The target is the DUF306 domain-containing protein from Rothia kristinae.

Target sequence: MEETRSPLAVDAPASADSEEAQKRGTSMQKLGDEVAVEQDGEMLYRFRVNSMETMTVEQCPNGGGSMGDLVENGRLMKLSIDEEIGDVAGSDNPTIRSFDGDGLLGVSQASWTYTTDKDTRVNEIMTPITYNCLGPGESLPDMMQSGEKASGDMMLDLPGDAGVLTYTDAYTSQRFRWEVSAQ

Starting minibinder, 68 residues: SPFNPGPEELTERKRERILAMIRKNEGYADLLEYLLKHHDPAEEHAAYMRYLVADAKEKIEILKKLLP

Predicted starting complex, target first:
């Protein structure tokens, strides 16, 4: 009787188990760490959060302070970000090439969530002031194309509690997390 | 699978992303227009705010053309 390697075709358990492990405990980042969002082993985009700084409304470059807007959750946070879009136009993979031309890749403001150190998920951290605080000269650009790089800022409205800021990519569900100190 | 979407699901996720970007730019433009009407900003600042409204509206039109 000869041994047949019945499970040979399933020796790549990594996609499900590795993704689960990344989501649960291997995705905690430090400021300055570069992370990459990948599909089918190819980079869609990569980014680095260089700093997290609390601002007042009066410090908003686009004049937010003159408007008296409330910081609804209590802490207006500025993220400084570097990003690069993958060479999706040059890919041999039709799924990857399907991202070319549309300007849909890159760090999304809507992809952030915050869970406090009391295990409370904050309902909404994209609030009116986070849209209006920065102008185009400060903001991380959108509509970026294949192979482009950019640096810019992004605003979030967080509570003053310490917690974990999670980025979840909308296409791949990959997650990256940063600890945020109490205000 | 949410982690390796096929072409049809990827198209739906792209549509949702486009709609979210439209809503973001609409909210931005609406807020700026509200401020222009109700807070009487200095003319230099107001001119810049009107430029930003026009820019947001142009982005909205580009994004609408990307919808299938």

All structures here, and all verdicts on whether binding rises, falls or holds, are computed rather than measured.

The first mutant changes Ile18 to Tyr in the binder's first helix, where the isoleucine rests against target Leu104. Engineered into the starting design, the mutation is predicted to loosen binding greatly. No reliable complex emerges, so the tyrosine's contacts are unknown. A spot that suits a compact aliphatic side chain may lack room for a ring with a polar tip. Ile18 stays.

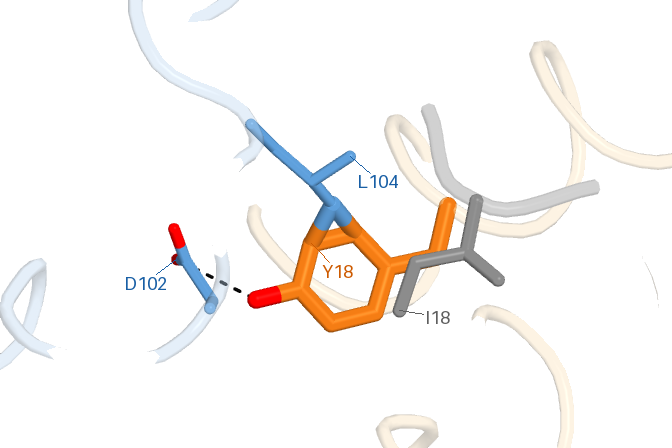
Binder Ile18 to Tyr near target Asp102 and Leu104, with the old side chain gray, the new one orange and target residues blue. The close-ups each come from a single predicted structure, whose polar contacts are dashed; the text goes by what most predictions agree on, which may be fewer bonds.

Lys14 to Ile, one turn earlier, replaces a lysine that hydrogen bonds to the side chain and backbone of target Ser98 and lies against Phe99, Leu104 and Tyr171. This variant is expected to engage the target far less strongly than the starting design. Its placement is uncertain, but isoleucine's short, nonpolar side chain cannot supply those hydrogen bonds, which may explain the loss.

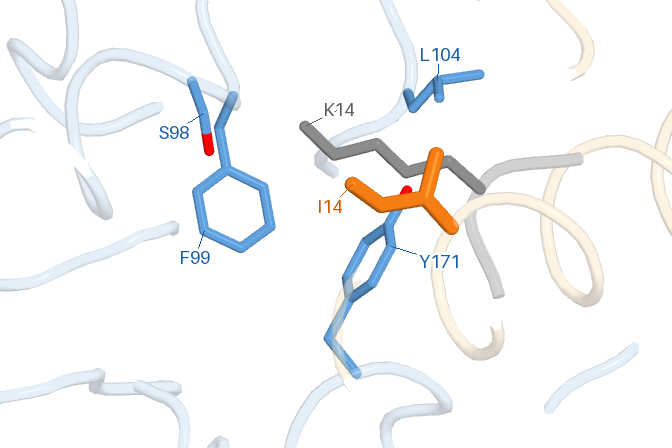
Binder Lys14 to Ile, with target Ser98, Phe99, Leu104 and Tyr171.

Arg17 to Leu and Leu31 to Gln come together in the first helix. Arg17 touches target Ser108 and Tyr171, and Leu31 touches target Asn132. Modeling suggests that the pair loosens binding relative to the starting design. There is no dependable structure to explain why, and neither mutation can be blamed alone. Both are dropped.

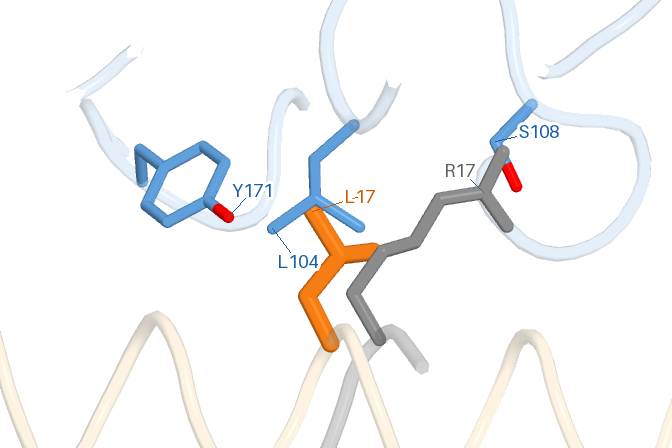
Binder Arg17 to Leu, with target Leu104, Ser108 and Tyr171.

The next mutant combines Tyr28 to Asn in the first helix with Lys59 to Tyr in the second. Tyr28 grazes the target around Asn62, Tyr131 and Asn132, while Lys59 forms a salt bridge with target Asp142. As a variant of the starting design, it is predicted to be about equally effective, and it is not kept.

Asn28 meets target Tyr131, and Tyr59 lies against target Asp142 and Met143. Binder Asn4 gains hydrogen bonds to target Asp40 and binder Lys24 reaches target Met126, while binder Met21, Leu31 and Leu52 lose contacts. The gains may offset these losses and the missing salt bridge.

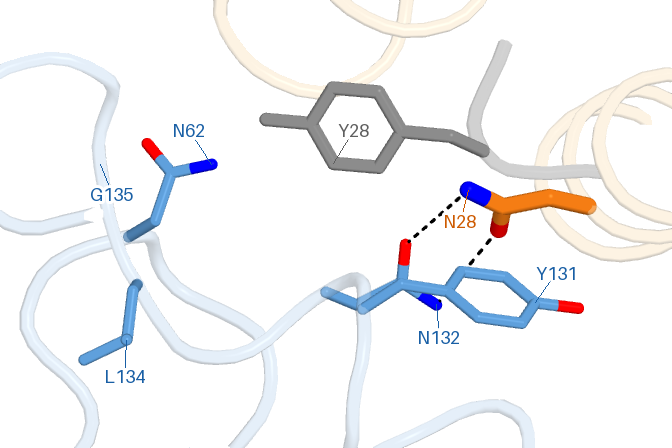
Binder Tyr28 to Asn, with target Asn62, Tyr131, Asn132, Leu134 and Gly135.

Lys14 to Trp returns to the lysine that bonds to target Ser98 beside Phe99, Leu104 and Tyr171. The computed expectation is that binding weakens sharply against the starting design. The mutant finds no convincing bound arrangement. A rigid indole probably fits poorly where a slender chain carries an amine to the serine.

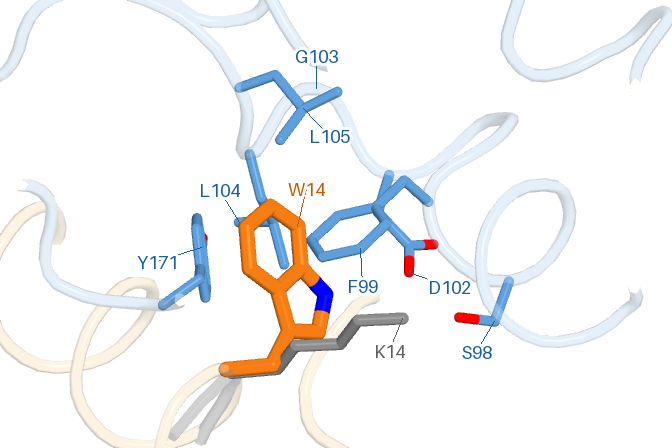
Binder Lys14 to Trp, laid onto the earlier design's pose, with target Ser98, Phe99, Asp102, Leu104 and Tyr171.

Arg17 to His alters the first-helix residue lying against target Ser108 and Tyr171. Introduced into the starting design, the mutation is predicted to tighten binding, and this becomes the best design so far.

His17 keeps the contact with target Tyr171 and meets Ala170 in place of Ser108. Its compact ring may fit this loop better than the long arginine does. Contacts also shift elsewhere, with gains at binder Asn4, Lys24 and Leu66 and losses at Met21, Leu31 and Leu52, so the benefit may not be wholly local.

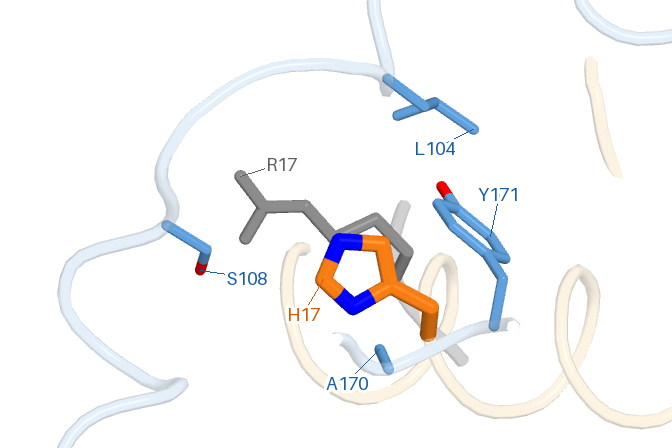
Binder Arg17 to His, with target Leu104, Ser108, Ala170 and Tyr171.

With His17 in place, Ser1 to Tyr is paired with Lys14 to Phe. Ser1, in the binder's opening loop, has no lasting target contact. Lys14 here bonds to target Ser98, touches Phe99 and Tyr171, and forms a salt bridge with Asp102. The variant is expected to engage the target much less strongly than the best design so far. It cannot be placed reliably. Losing the lysine's amine is the likelier cause, though this mutant does not separate the two changes.

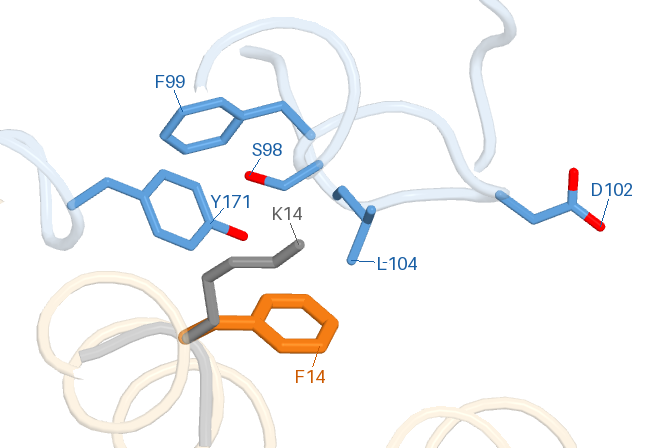
Binder Lys14 to Phe, with target Ser98, Phe99, Asp102, Leu104 and Tyr171.

Arg13 to Tyr and Tyr48 to Ile alter one residue in each helix. Arg13 lies along target Tyr171 and hydrogen bonds to its backbone and to Ser173, while Tyr48 rests on target Asn62 and Pro136. Modeling suggests much looser binding than for the best design so far, and gives no trustworthy complex. The cost could come from losing the arginine's hydrogen bonds, the broad ring at position 48, or both.

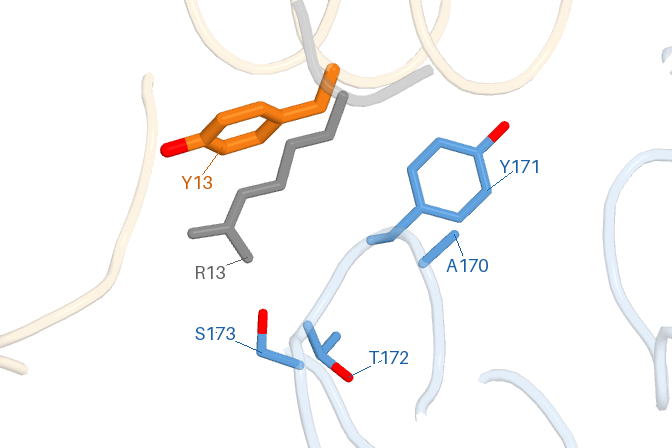
Binder Arg13 to Tyr, with target Ala170, Tyr171, Thr172 and Ser173.

Lys24 to Val shortens a first-helix residue that hydrogen bonds to target Gln109 and touches Met126 and Tyr131. As a variant of the best design so far, it is a stronger predicted binder, and Val24 is carried forward with His17. The valine gives up the hydrogen bond but keeps both packing partners. Those largely nonpolar side chains may prefer a small hydrophobic neighbor to a flexible, charged one.

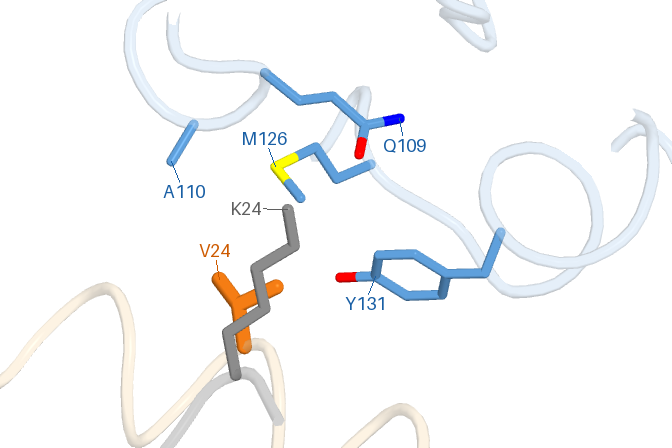
Binder Lys24 to Val, with target Gln109, Ala110, Met126 and Tyr131.

Pro7 to Val and Arg13 to Lys both fall in the first helix. Pro7 only brushes target Thr95, and Arg13 bonds to target Ser173 and the Tyr171 backbone. The prediction is that the pair weakens binding relative to the best design so far.

Val7 settles against target Thr95. Lys13 still touches target Tyr171 but makes neither hydrogen bond, and binder Phe3 and Asn4 lose contacts too. Positive charge alone may not replace arginine's branched donor group, although removing the proline could also unsettle the opening loop.

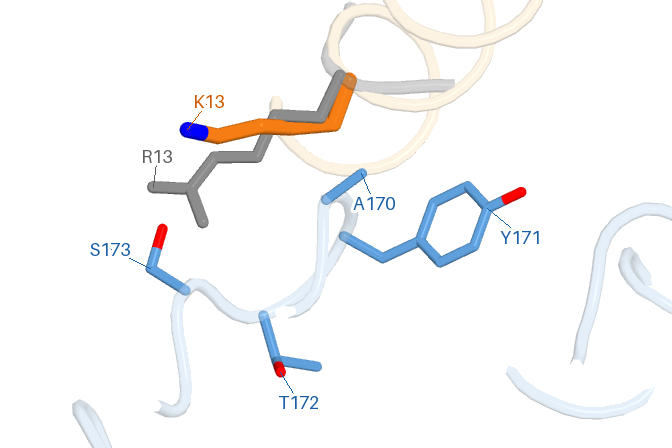
Binder Arg13 to Lys, with target Ala170, Tyr171, Thr172 and Ser173.

Lys14 to Phe now appears alone, replacing a lysine that bonds to the backbone of target Ser98, pairs with Asp102 and touches Tyr171. Built into the best design so far, the mutation is predicted to loosen binding severely. No credible complex results. This change is sufficient for a large loss without Ser1 to Tyr. Since Ile, Trp and Phe fare alike despite their different shapes, the missing amine is a plausible common cause.

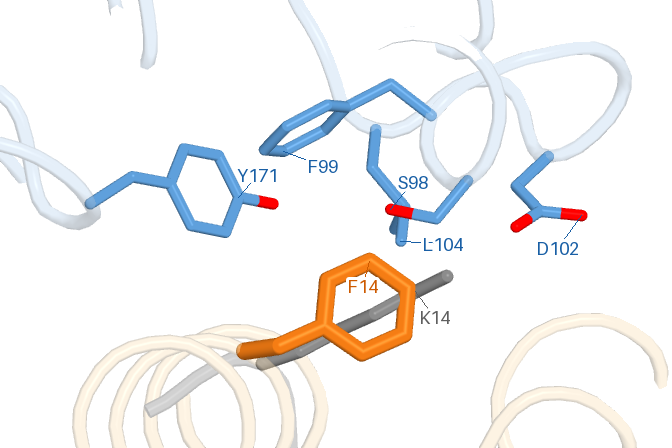
Binder Lys14 to Phe, shown among target Ser98, Phe99, Asp102, Leu104 and Tyr171.

Leu10 to Tyr enlarges a first-helix residue nestled against target Gln39, Phe99 and Tyr171. This variant is expected to engage the target far more weakly than the best design so far. Its bound position is unresolved. Leucine probably fits closely against the target's aromatic rings, where tyrosine could crowd them or bury an unpaired hydroxyl.

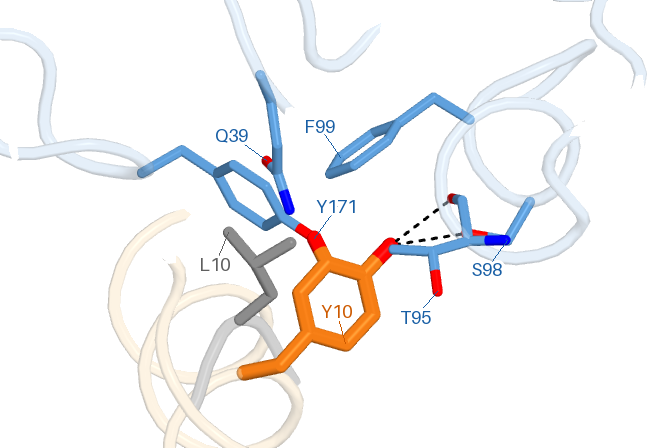
Binder Leu10 to Tyr, with target Gln39, Thr95, Ser98, Phe99 and Tyr171.

Phe3 to Val trims an opening-loop residue that contacts target Ala21, Gly25, Ser173 and Gln174. The modeled complex suggests essentially unchanged binding versus the best design so far, so Phe3 remains. Val3 merely skims target Thr172 and Ser173, which implies that the ring's contacts contribute little.

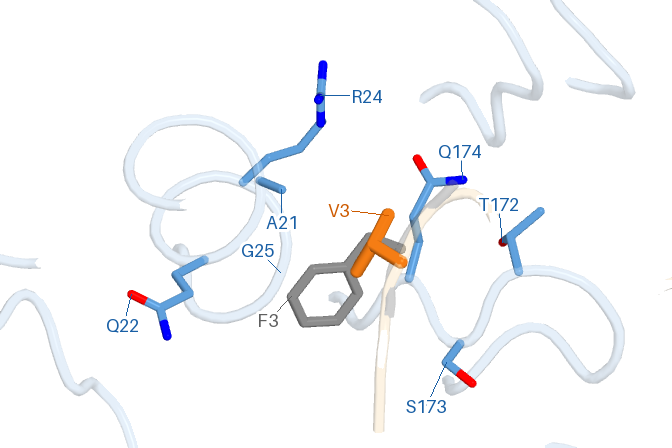
Binder Phe3 to Val, with target Ala21, Gly25, Thr172, Ser173 and Gln174.

Met49 to Phe changes a second-helix residue that leans on target Met67. As a variant of the best design so far, it is predicted to bind about equally well, and it is not adopted. Phe49 touches the same methionine, so either hydrophobic side chain seems adequate here.

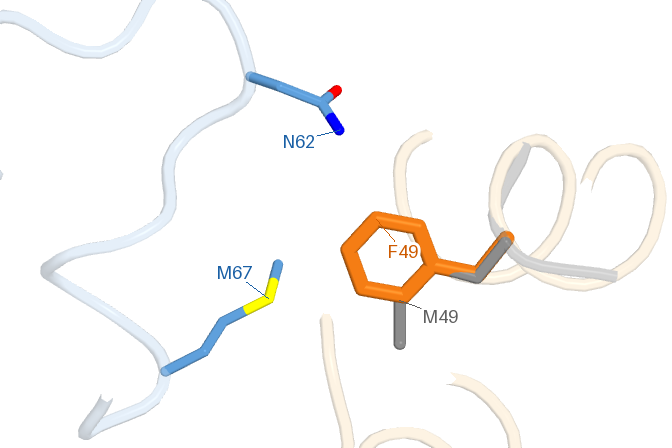
Binder Met49 to Phe, with target Asn62 and Met67.

Tyr48 to Trp enlarges the neighboring ring, which rests on target Asn62 and Pro136. The expectation is that binding stays about level with the best design so far, and Tyr48 is retained. Trp48 contacts target Asn62 and Gly135, while binder Tyr28 gains a hydrogen bond to the backbone of target Tyr131. These target loops appear to accept either aromatic residue without rewarding extra size.

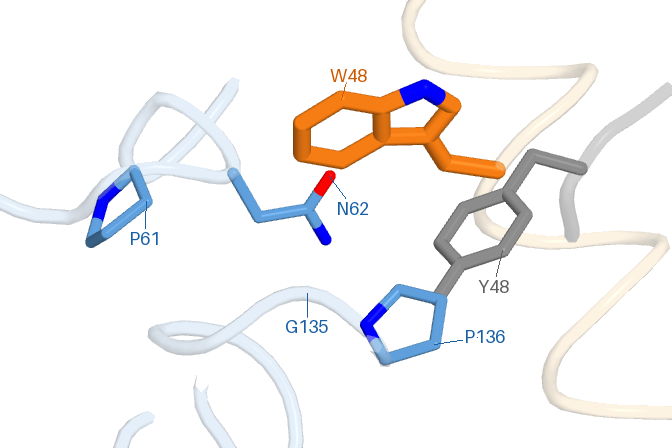
Binder Tyr48 to Trp, with target Pro61, Asn62, Gly135 and Pro136.

Leu31 to Val and Leu32 to Asn change adjacent first-helix residues. Leu31 touches target Pro128, and Leu32 makes only glancing contact with target Met67 and Asn132. Engineered into the best design so far, the pair is predicted to tighten binding greatly, and both are carried forward.

Val31 meets target Tyr131 as well as Pro128, and Asn32 hydrogen bonds to target Asn132 and the Tyr131 backbone. Binder Tyr28 gains a bond to target Gln109 and binder Leu35 reaches target Leu70 and Asn132, while binder Met49 leaves target Met67. An amide may satisfy polar groups that leucine cannot, and the smaller valine may let the helix seat better, but the credit belongs to the pair.

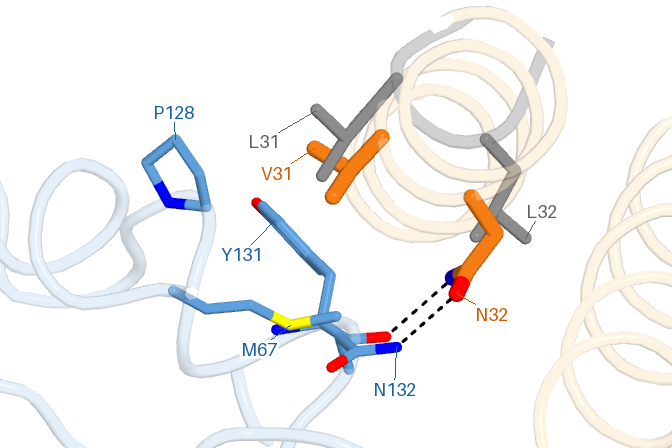
Binder Leu31 to Val and Leu32 to Asn, with target Met67, Pro128, Tyr131 and Asn132.

Phe3 to Glu puts a charge in the opening loop, where the ring now touches target Ser173. The variant is expected to engage the target about as strongly as the best design so far, and it is not kept. Glu3 grazes target Glu38, Gln39, Thr172 and Gln174, and binder Lys59 picks up target Met143. As with valine, the result suggests that little depends on this side chain.

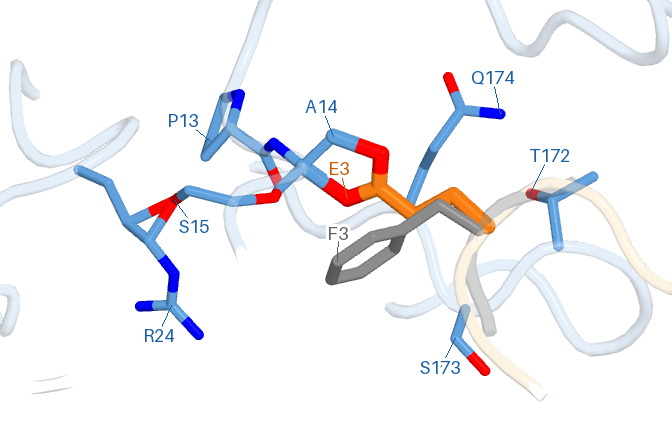
Binder Phe3 to Glu, with target Arg24, Thr172, Ser173 and Gln174.

Asn4 to Arg in the opening loop accompanies Val24 to Tyr in the first helix. Asn4 hydrogen bonds to target Gln39 and Asp40, and Val24 sits against target Ala110 and Met126. The modeled complex suggests looser binding than for the best design so far, and both are dropped.

Arg4 finds no steady partner. Tyr24 contacts target Gln109, Met126 and Tyr131, while binder Tyr28 loses its bond to that glutamine. Lost loop bonds, crowding by the new ring, or both could be responsible.

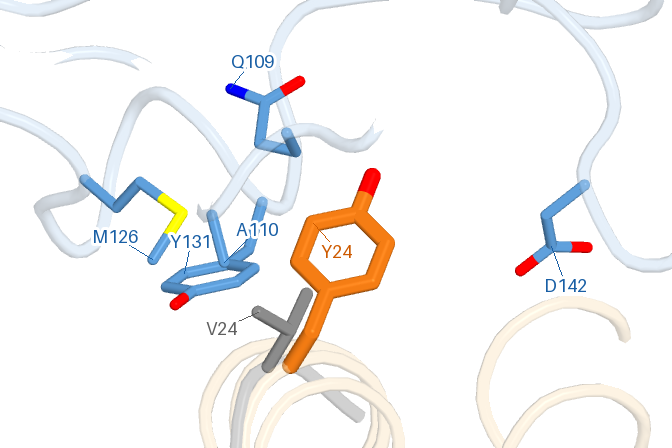
Binder Val24 to Tyr, with target Gln109, Ala110, Met126 and Tyr131.

The best design overall carries Arg17 to His, Lys24 to Val, Leu31 to Val and Leu32 to Asn. It is predicted to bind far better than the start, with a confidently modeled interface.

Its sequence: SPFNPGPEELTERKREHILAMIRVNEGYADVNEYLLKHHDPAEEHAAYMRYLVADAKEKIEILKKLLP

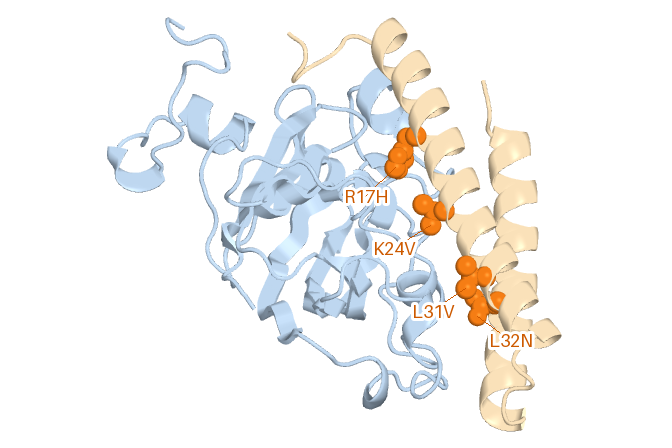
The whole final complex, with the target pale blue, the binder pale orange and side chains that differ from the start as orange spheres.

The predictions favor a binder whose first helix carries most of the interface. Around target Phe99, Leu104 and Tyr171, they favor aliphatic side chains at binder positions 10 and 18, histidine at 17, and a lysine at 14 that can reach target Ser98. Arginine at 13 supplies hydrogen bonds to the target's Tyr171 loop, though it is replaced only in double mutants. Farther along, they favor a small hydrophobic residue at 24 against target Met126, and binder Val31 with Asn32 to combine packing and hydrogen bonding at target Pro128, Tyr131 and Asn132.

Outside that helix, the favored design keeps Asn4 bonded to target Gln39 and Asp40, an aromatic residue at 48 against target Asn62, and Lys59 paired with target Asp142, although that salt bridge may be replaceable. Binder positions 3 and 49 tolerate the changes tried. The predictions argue most strongly against tyrosine at 10 or 18, a hydrophobic replacement for Lys14, and Tyr13 combined with Ile48.